Side-chain recognition between a minibinder and a DUF6630 domain-containing protein

The binder covered a patch of a DUF6630 domain-containing protein where helices and loops met, presenting aromatic and aliphatic side chains among several acidic ones.

Target sequence: MQWVMTDAFRQDLKQLVALLTNRPDLQWMNEMIDHYQWNDAEHDEFEPAYPVSDEELIAFRQVEIIGDLLQPEFMLQIDWNEGVDQLEAGIEDLLLSNFGVNRASFPNMRHYDNRTTIADERVLGDFNRELKKQGFNLANIISGDDNVWIIVYPTTAHSQVEQLMSQLGAELA

Starting sequence of the 63-residue minibinder: SRLDELRGQFPVSEQKKYDALVDSAPDDSIESFAEAFEDFKDNFSDRRQRIVQKYINFKEALQ

Predicted structure:
Amino acid sequence: MQWVMTDAFRQDLKQLVALLTNRPDLQWMNEMIDHYQWNDAEHDEFEPAYPVSDEELIAFRQVEIIGDLLQPEFMLQIDWNEGVDQLEAGIEDLLLSNFGVNRASFPNMRHYDNRTTIADERVLGDFNRELKKQGFNLANIISGDDNVWIIVYPTTAHSQVEQLMSQLGAELA
Amino acid sequence: SRLDELRGQFPVSEQKKYDALVDSAPDDSIESFAEAFEDFKDNFSDRRQRIVQKYINFKEALQ
Repeated sequence: MQWVMTDAFRQDLKQLVALLTNRPDLQWMNEMIDHYQWNDAEHDEFEPAYPVSDEELIAFRQVEIIGDLLQPEFMLQIDWNEGVDQLEAGIEDLLLSNFGVNRASFPNMRHYDNRTTIADERVLGDFNRELKKQGFNLANIISGDDNVWIIVYPTTAHSQVEQLMSQLGAELA
Repeated sequence: SRLDELRGQFPVSEQKKYDALVDSAPDDSIESFAEAFEDFKDNFSDRRQRIVQKYINFKEALQ
């Protein structure tokens, strides 16, 4: 079964973007979503190690489309081996550019030794806990690669974000 | 306008640099903007460069 990017999928993406930013004019992003076409040539090198079902292939494509469209404006893509300071800088940039937050509070760096990476099981939880005090959630979109995909959004939008992710065929960690 | 489309992607502290980029392009064509961007790109962080390049690639694909 050949998957086609549907009007419903495009609408769900537009709704998701509207939750990831306070910016009022998203017309250019909505145009980008409306004109997006899956290009097999740009994704030729994606080959599962094993035969996959049509459902699994569709899920991989949906996640790739989310990545192509959300980054870098609305999603941080960062290698799991990166230091906590790089995670902080990326989240600070998302909060500033999308929500106008100038002085976000983050976990104290003294909680981590200088070898701690974002792969450490505490790190994303610690960041999410601090962001929740400020009215924001941090979530990780499961990508299947060596990168961690981070979004931030108002805590009040959490249920909507979860529902939209489910409808888009993506999973939050 | 092009000024309105990307300006919000930049923090307030960086919007003057973005405005200078837009003003340096002699017309509204994507070709003029892409040329101007090549002259200005080192004034921006890697993330801002990626944002502008993504926009340029999108507009070129529409032509």

A helical stretch of the target displayed W28, E31, M32 and H35, with R23 and D25 in the preceding loop. Another loop carried Q71, P72 and E73, and a further helix supplied D93. The binder met this surface mainly through its first and fourth helices. All structures and changes in binding described here were computed, not measured in the laboratory. Each candidate was made from, and compared with, the best design so far, called the baseline.

The first candidate changed F to Y at position 58, and its predicted interface was worse than the baseline's. Binder F58, in helix 4, had rested against target E31, M32 and H35. The variant could not be placed reliably, so a poor fit for the added hydroxyl was only an inference.

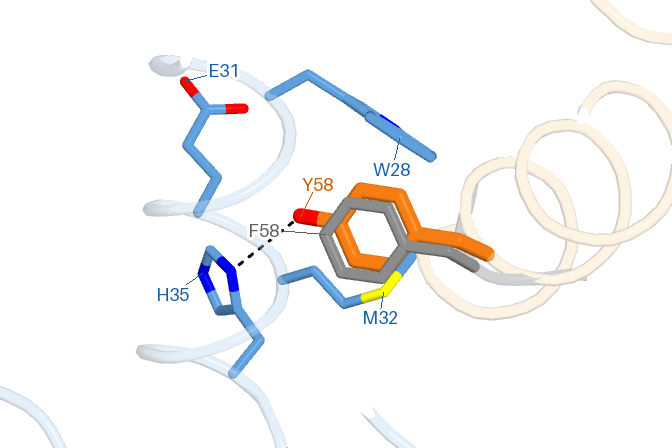
F to Y at position 58 near target W28, E31, M32 and H35, with the old side chain gray, the new one orange and target residues blue. The close-ups each come from a single predicted structure, whose polar contacts are dashed; the text counts only contacts that most of the models share.

The next candidate combined R to H at position 48 with R to Y at position 50. Neither it nor the baseline was clearly the better predicted binder, and the baseline was kept. In binder helix 4, H48 gave up the salt bridge to target D93, as did neighboring R47. Y50 lay against target Q71 and P72 without arginine's hydrogen bond to Q71. These polar links seemed dispensable, unless the aromatic ring made up for them.

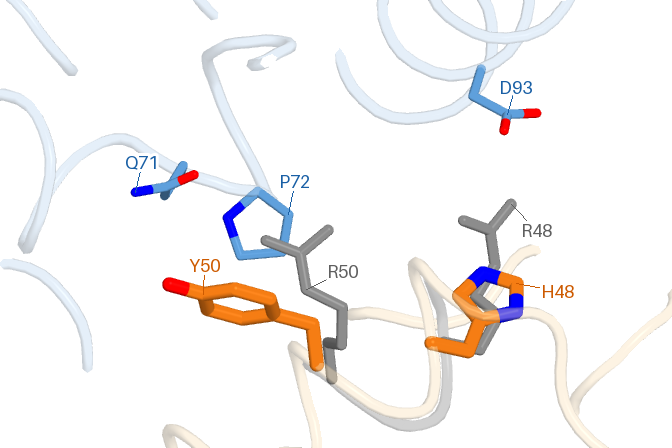
R to H at position 48 and R to Y at position 50, with target Q71, P72 and D93.

Following substitution of E to F at position 5, the complex was predicted to be less stable. Binder E5, in helix 1, had touched target W28 while lying near the like charge of target E31. An aromatic ring might have seemed a better partner for tryptophan, but no dependable pose emerged, and the starting contacts did not explain the loss.

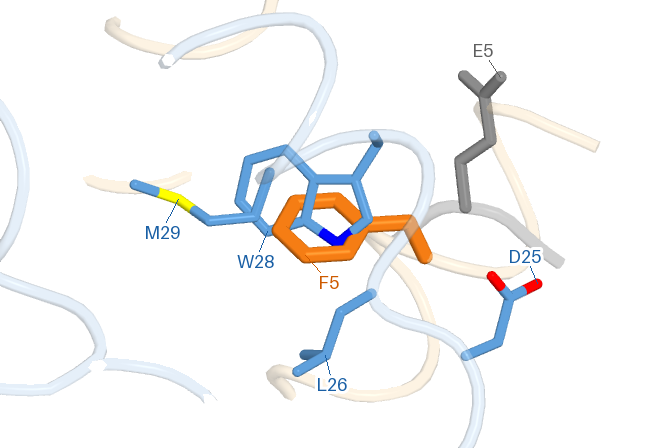
E to F at position 5, overlaid on the earlier pose beside target D25, L26, W28 and M29.

Pairing E to Y at position 5 with L to R at position 62 gave a far worse predicted interface. The binder lost both the glutamate beside target W28 and the helix 4 leucine that had leaned on target H35. The arrangement of the complex became uncertain, and the two effects could not be separated.

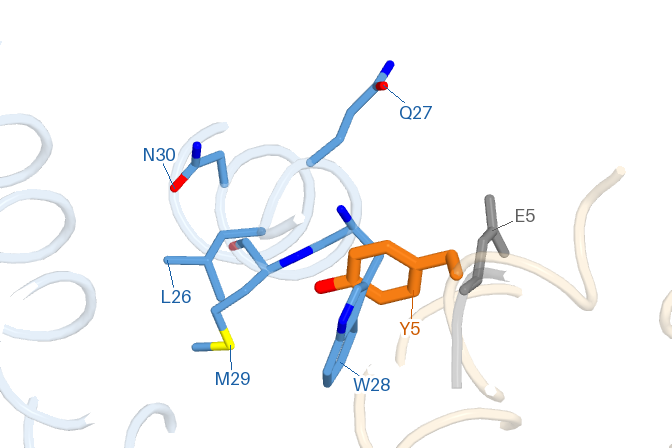
E to Y at position 5, overlaid on the earlier pose near target Q27, W28 and M29.

Another candidate changed E to R at position 5. Of the two designs, the baseline was by far the better predicted binder. Reversing the charge could in principle have attracted target E31, yet the variant found no well-defined placement. With aromatic and basic replacements both faring poorly, the glutamate itself appeared to matter.

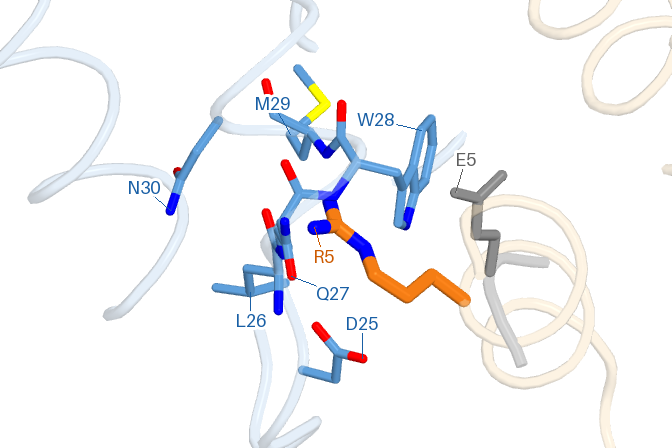
E to R at position 5, overlaid on the earlier pose near target D25, W28 and M29.

After substitution of R to D at position 2, the modelled complex was far more stable, and this candidate became the baseline. Binder R2 had made no lasting contact, whereas D2 lay against target W28, despite the nearby negative charge of target E31. Helix 1 also resettled. Binder L6 and P11 left target W28 and L96, respectively, while binder E5 moved away from target E31 and onto D25 and L26. In this pose E5 hydrogen bonded to the backbone of target Q27, W28 and M29. The gain plausibly came from this seating, since a carboxylate suits the free amide groups at the start of a helix.

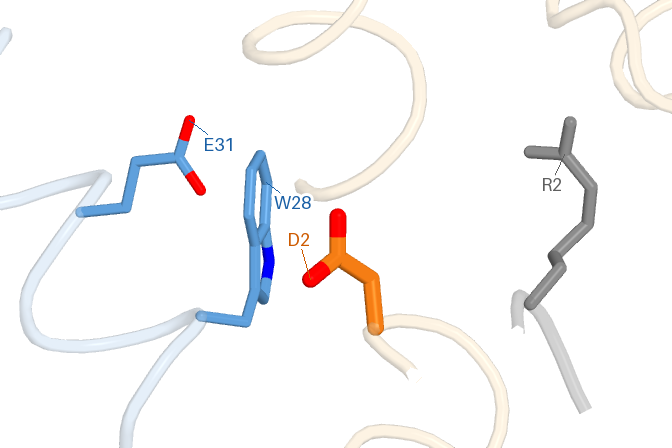
R to D at position 2 beside target W28 and E31, with the old binder overlaid on the new pose.

With Q to V at position 9, the predicted interface was far worse than the baseline's. Binder Q9, in helix 1, had lain against target E73, whereas the shorter, branched valine touched target R23. Binder D2 left target W28, and binder E5 lost its contact with target L26 and its hydrogen bond to the M29 backbone. Glutamine apparently helped hold the helix in position.

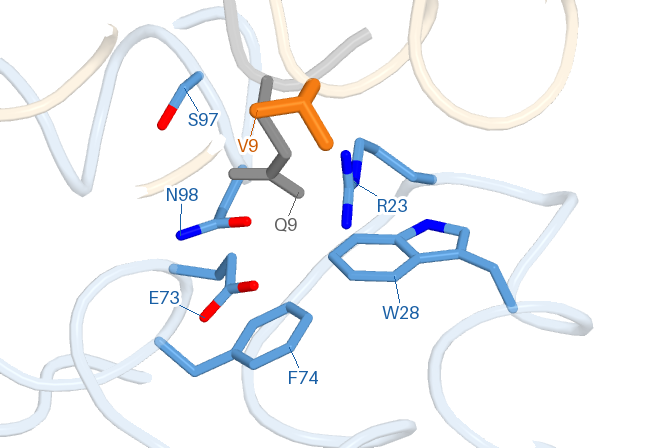
Q to V at position 9, with target R23, W28 and E73.

The next candidate joined K to I at position 59 with L to F at position 62. The baseline was much the stronger predicted binder. Binder K59 had touched target W28, and binder L62 had met target W28, E31 and H35. The more hydrophobic pair yielded no reliable pose, suggesting that shape mattered at this end of helix 4, although neither substitution was tested alone.

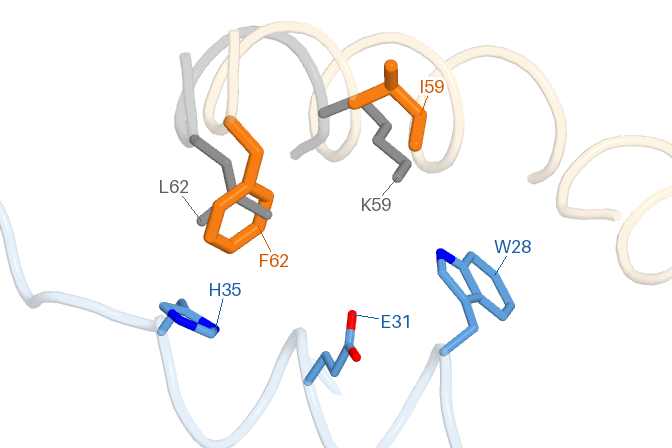
K to I at position 59 and L to F at position 62, with target W28, E31 and H35.

Following E to K at position 5 and F to W at position 58, the complex was predicted to be far less stable, and its geometry was unresolved. Lysine could not accept the backbone hydrogen bonds that binder E5 had received. Tryptophan may also have been too large for the space binder F58 now filled among target W28, M32, Y36 and L69. Either could have accounted for the loss.

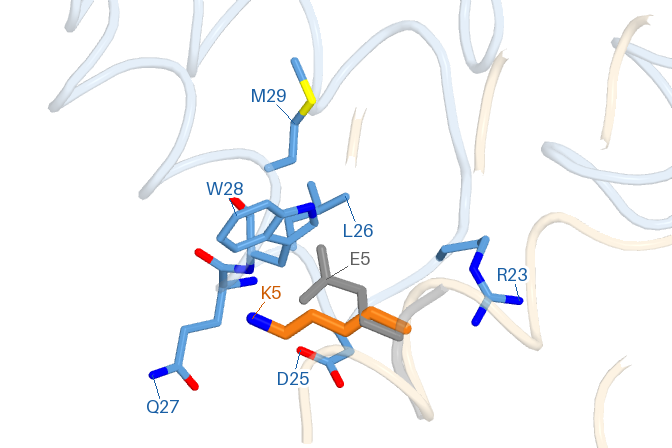
E to K at position 5, overlaid on the earlier pose beside target D25, Q27, W28 and M29.

Changing R to A at position 50 gave a worse predicted interface. Binder R50 had lain against target P72, which alanine scarcely reached. Because tyrosine had kept that contact in an earlier pair that was tolerated, covering the proline seemed more important than carrying a positive charge.

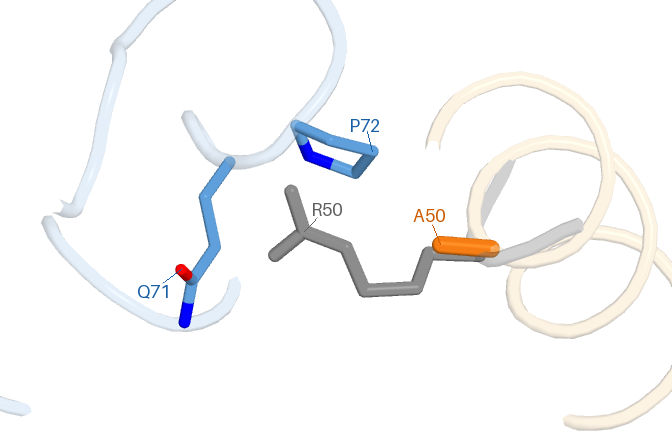
R to A at position 50, with target Q71 and P72.

A further candidate combined Q to E at position 9 with R to E at position 50. The baseline was predicted to bind far better. Binder E9 formed a salt bridge with target R23 and touched W28, but also sat near the like charge of E73, while binder E50 only grazed target P72. Binder D2 left target W28, and binder E5 lost its hydrogen bond to the target's Q27 backbone. The new ion pair evidently did not offset the combined disturbance.

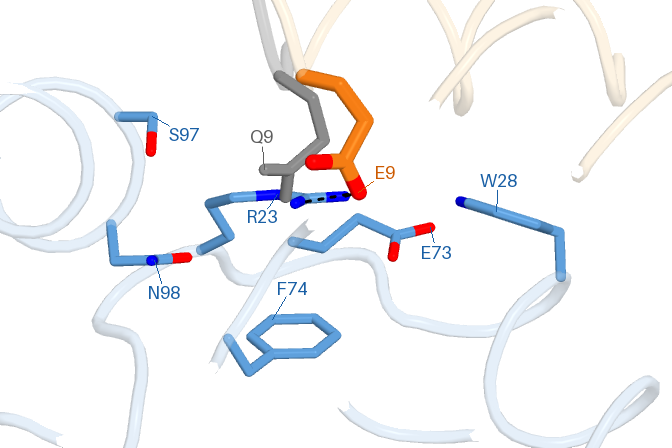
Q to E at position 9, with target R23, W28 and E73.

After K to S at position 17 and L to M at position 21, the modelled complex was more stable, and both substitutions entered the baseline. These helix 2 positions made no sustained target contact before or after. Elsewhere, the backbone of binder E5 gained a hydrogen bond to target R23, binder K54 reached target L69, and binder L62 left target W28. The benefit was presumably indirect and could not be assigned to either substitution.

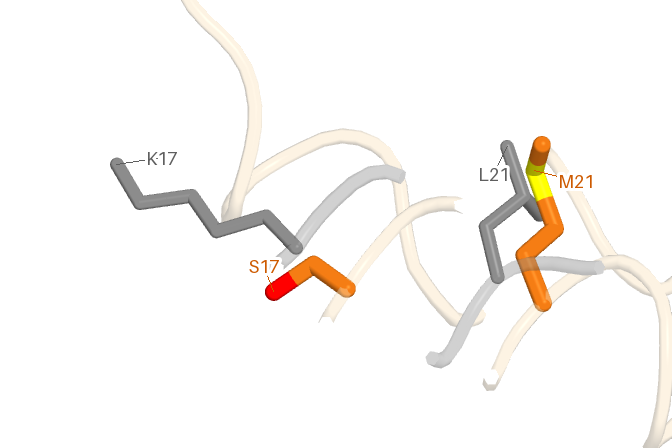
K to S at position 17 and L to M at position 21, with no target residue close enough to show.

With D to A at position 39, the predicted interface was about equal to that of the baseline, which was retained. Neither side chain engaged the target from this site in binder helix 3, consistent with the lack of effect.

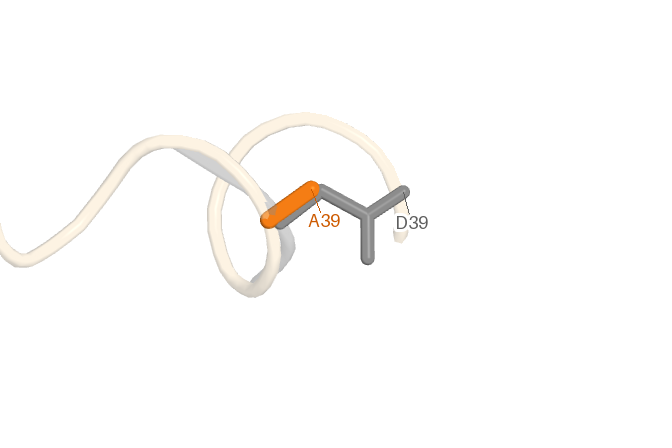
D to A at position 39, with no target residue close enough to show.

The substitution of F to Y at position 58 was then made in the current baseline. The unchanged design was by far the better predicted binder. Binder F58 had nestled among target W28, M32, H35 and Y36. Tyrosine kept M32 and H35 but left W28 and Y36, hydrogen bonding to H35 and the E31 backbone, while binder K59 also lost target W28. The hydroxyl seemed to draw the ring out of a favorable nonpolar seat, in keeping with the earlier loss at this position.

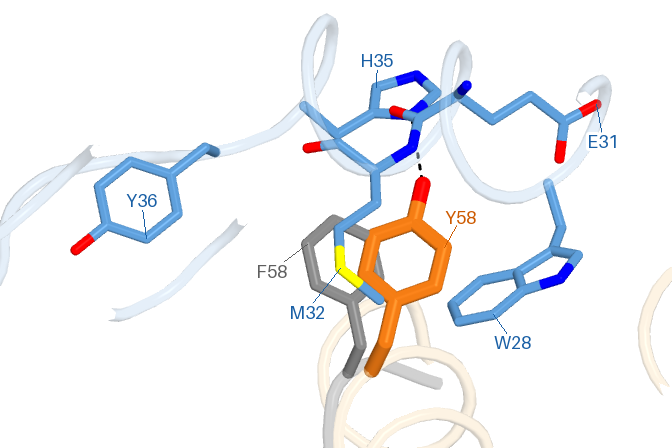
F to Y at position 58, with target W28, E31, M32, H35 and Y36.

Following K to H at position 54 and F to L at position 58, the complex was predicted to be far less stable and had no trustworthy pose. Binder K54, in helix 4, had run along target M32 and L69, donated hydrogen bonds to the L69 and Q71 backbone, and paired with E73. Histidine lacks that reach and dependable charge, and leucine offers less surface than phenylalanine, but their separate costs were unknown.

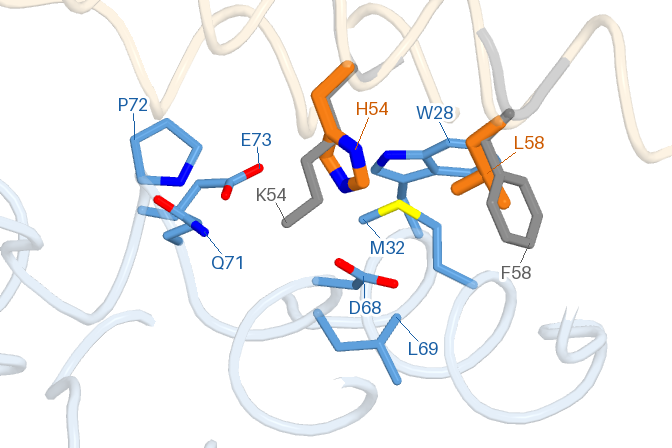
K to H at position 54 and F to L at position 58, overlaid on the earlier pose near target W28, M32, L69 and E73.

Changing S to Y at position 1 gave a far worse predicted interface. The binder's terminal serine had only brushed target D25, whereas tyrosine settled against target W28. Binder E5 lost its hydrogen bond to the target's M29 backbone, and binder K54 lost its side-chain contact with target L69. The new aromatic contact apparently displaced more useful ones.

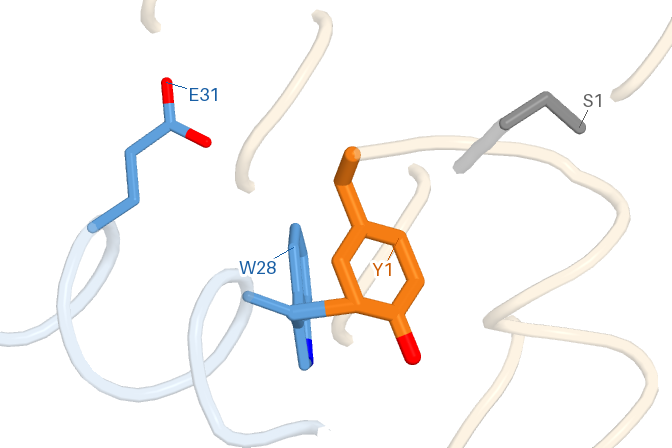
S to Y at position 1 beside target W28 and E31, with the old binder overlaid on the new pose.

The next candidate paired V to A at position 12 with R to K at position 47. It was the better predicted binder and became the baseline. Position 12, in binder helix 2, stayed clear of the target. In helix 4, K47 kept the salt bridge to target D93 and the hydrogen bond to the P72 backbone, and now lay against P72, but gave up arginine's hydrogen bonds to S97 and the E73 backbone. Lysine may have fitted more snugly, although an indirect contribution from alanine could not be excluded.

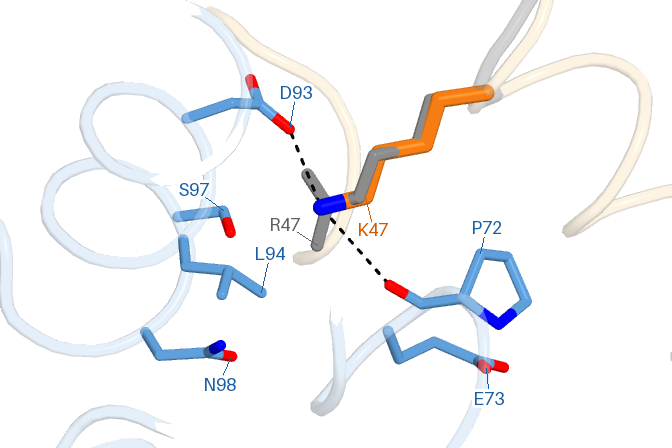
R to K at position 47, with target P72, E73, D93 and S97.

After D to R at position 2 and K to I at position 47, the modelled complex was far less stable. Binder R2 touched target Q27 and W28 and formed a salt bridge with E31, but binder E5 lost its hydrogen bond to the target's M29 backbone. Binder I47 made only glancing contact with target P72 and D93, without lysine's polar bonds. Both changes may have contributed, and the earlier result at position 2 had already favored aspartate.

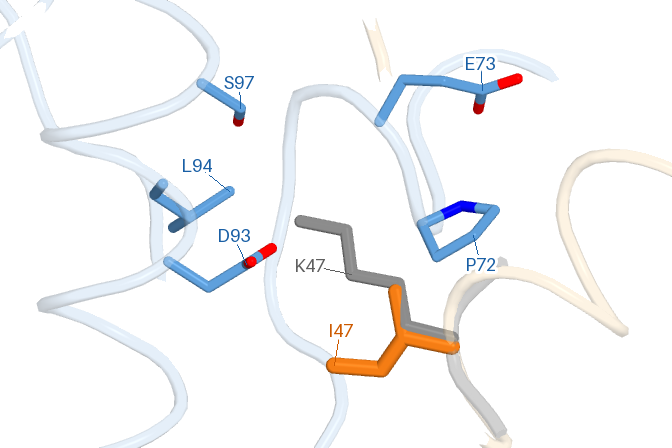
K to I at position 47, with target P72, E73 and D93.

The best design overall carried R to D at position 2, V to A at position 12, K to S at position 17, L to M at position 21 and R to K at position 47. It was predicted to bind far better than the starting design, with a confidently modelled interface.

Final sequence: SDLDELRGQFPASEQKSYDAMVDSAPDDSIESFAEAFEDFKDNFSDKRQRIVQKYINFKEALQ

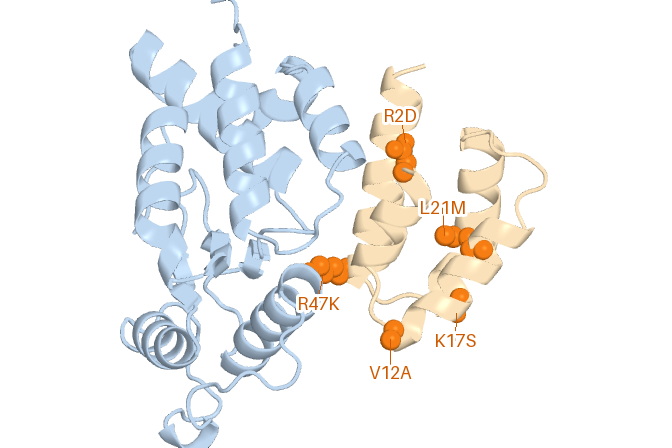
The final complex, with the target pale blue, the binder pale orange and side chains that differ from the start as orange spheres.

In binder helix 1, the predictions favored aspartate at position 2 beside target W28, glutamate at position 5 to accept hydrogen bonds from the target backbone at Q27 to M29, and glutamine at position 9 against target E73. In helix 4, they favored phenylalanine at position 58 among target W28, M32, Y36 and L69, and a side chain at position 50 large enough to cover target P72. Lysines at positions 47 and 54 suited target D93 and E73 and nearby backbone carbonyls, and binder K59 and L62 met target W28 and H35, although these four positions were varied only in pairs.

The predictions disfavored bulk at binder position 1, aromatic or basic residues at position 5, valine at position 9 and a hydroxyl on the ring at position 58. Above all, they favored preserving the fit around target W28 and the backbone beside it over adding salt bridges or hydrogen bonds that disturbed that fit.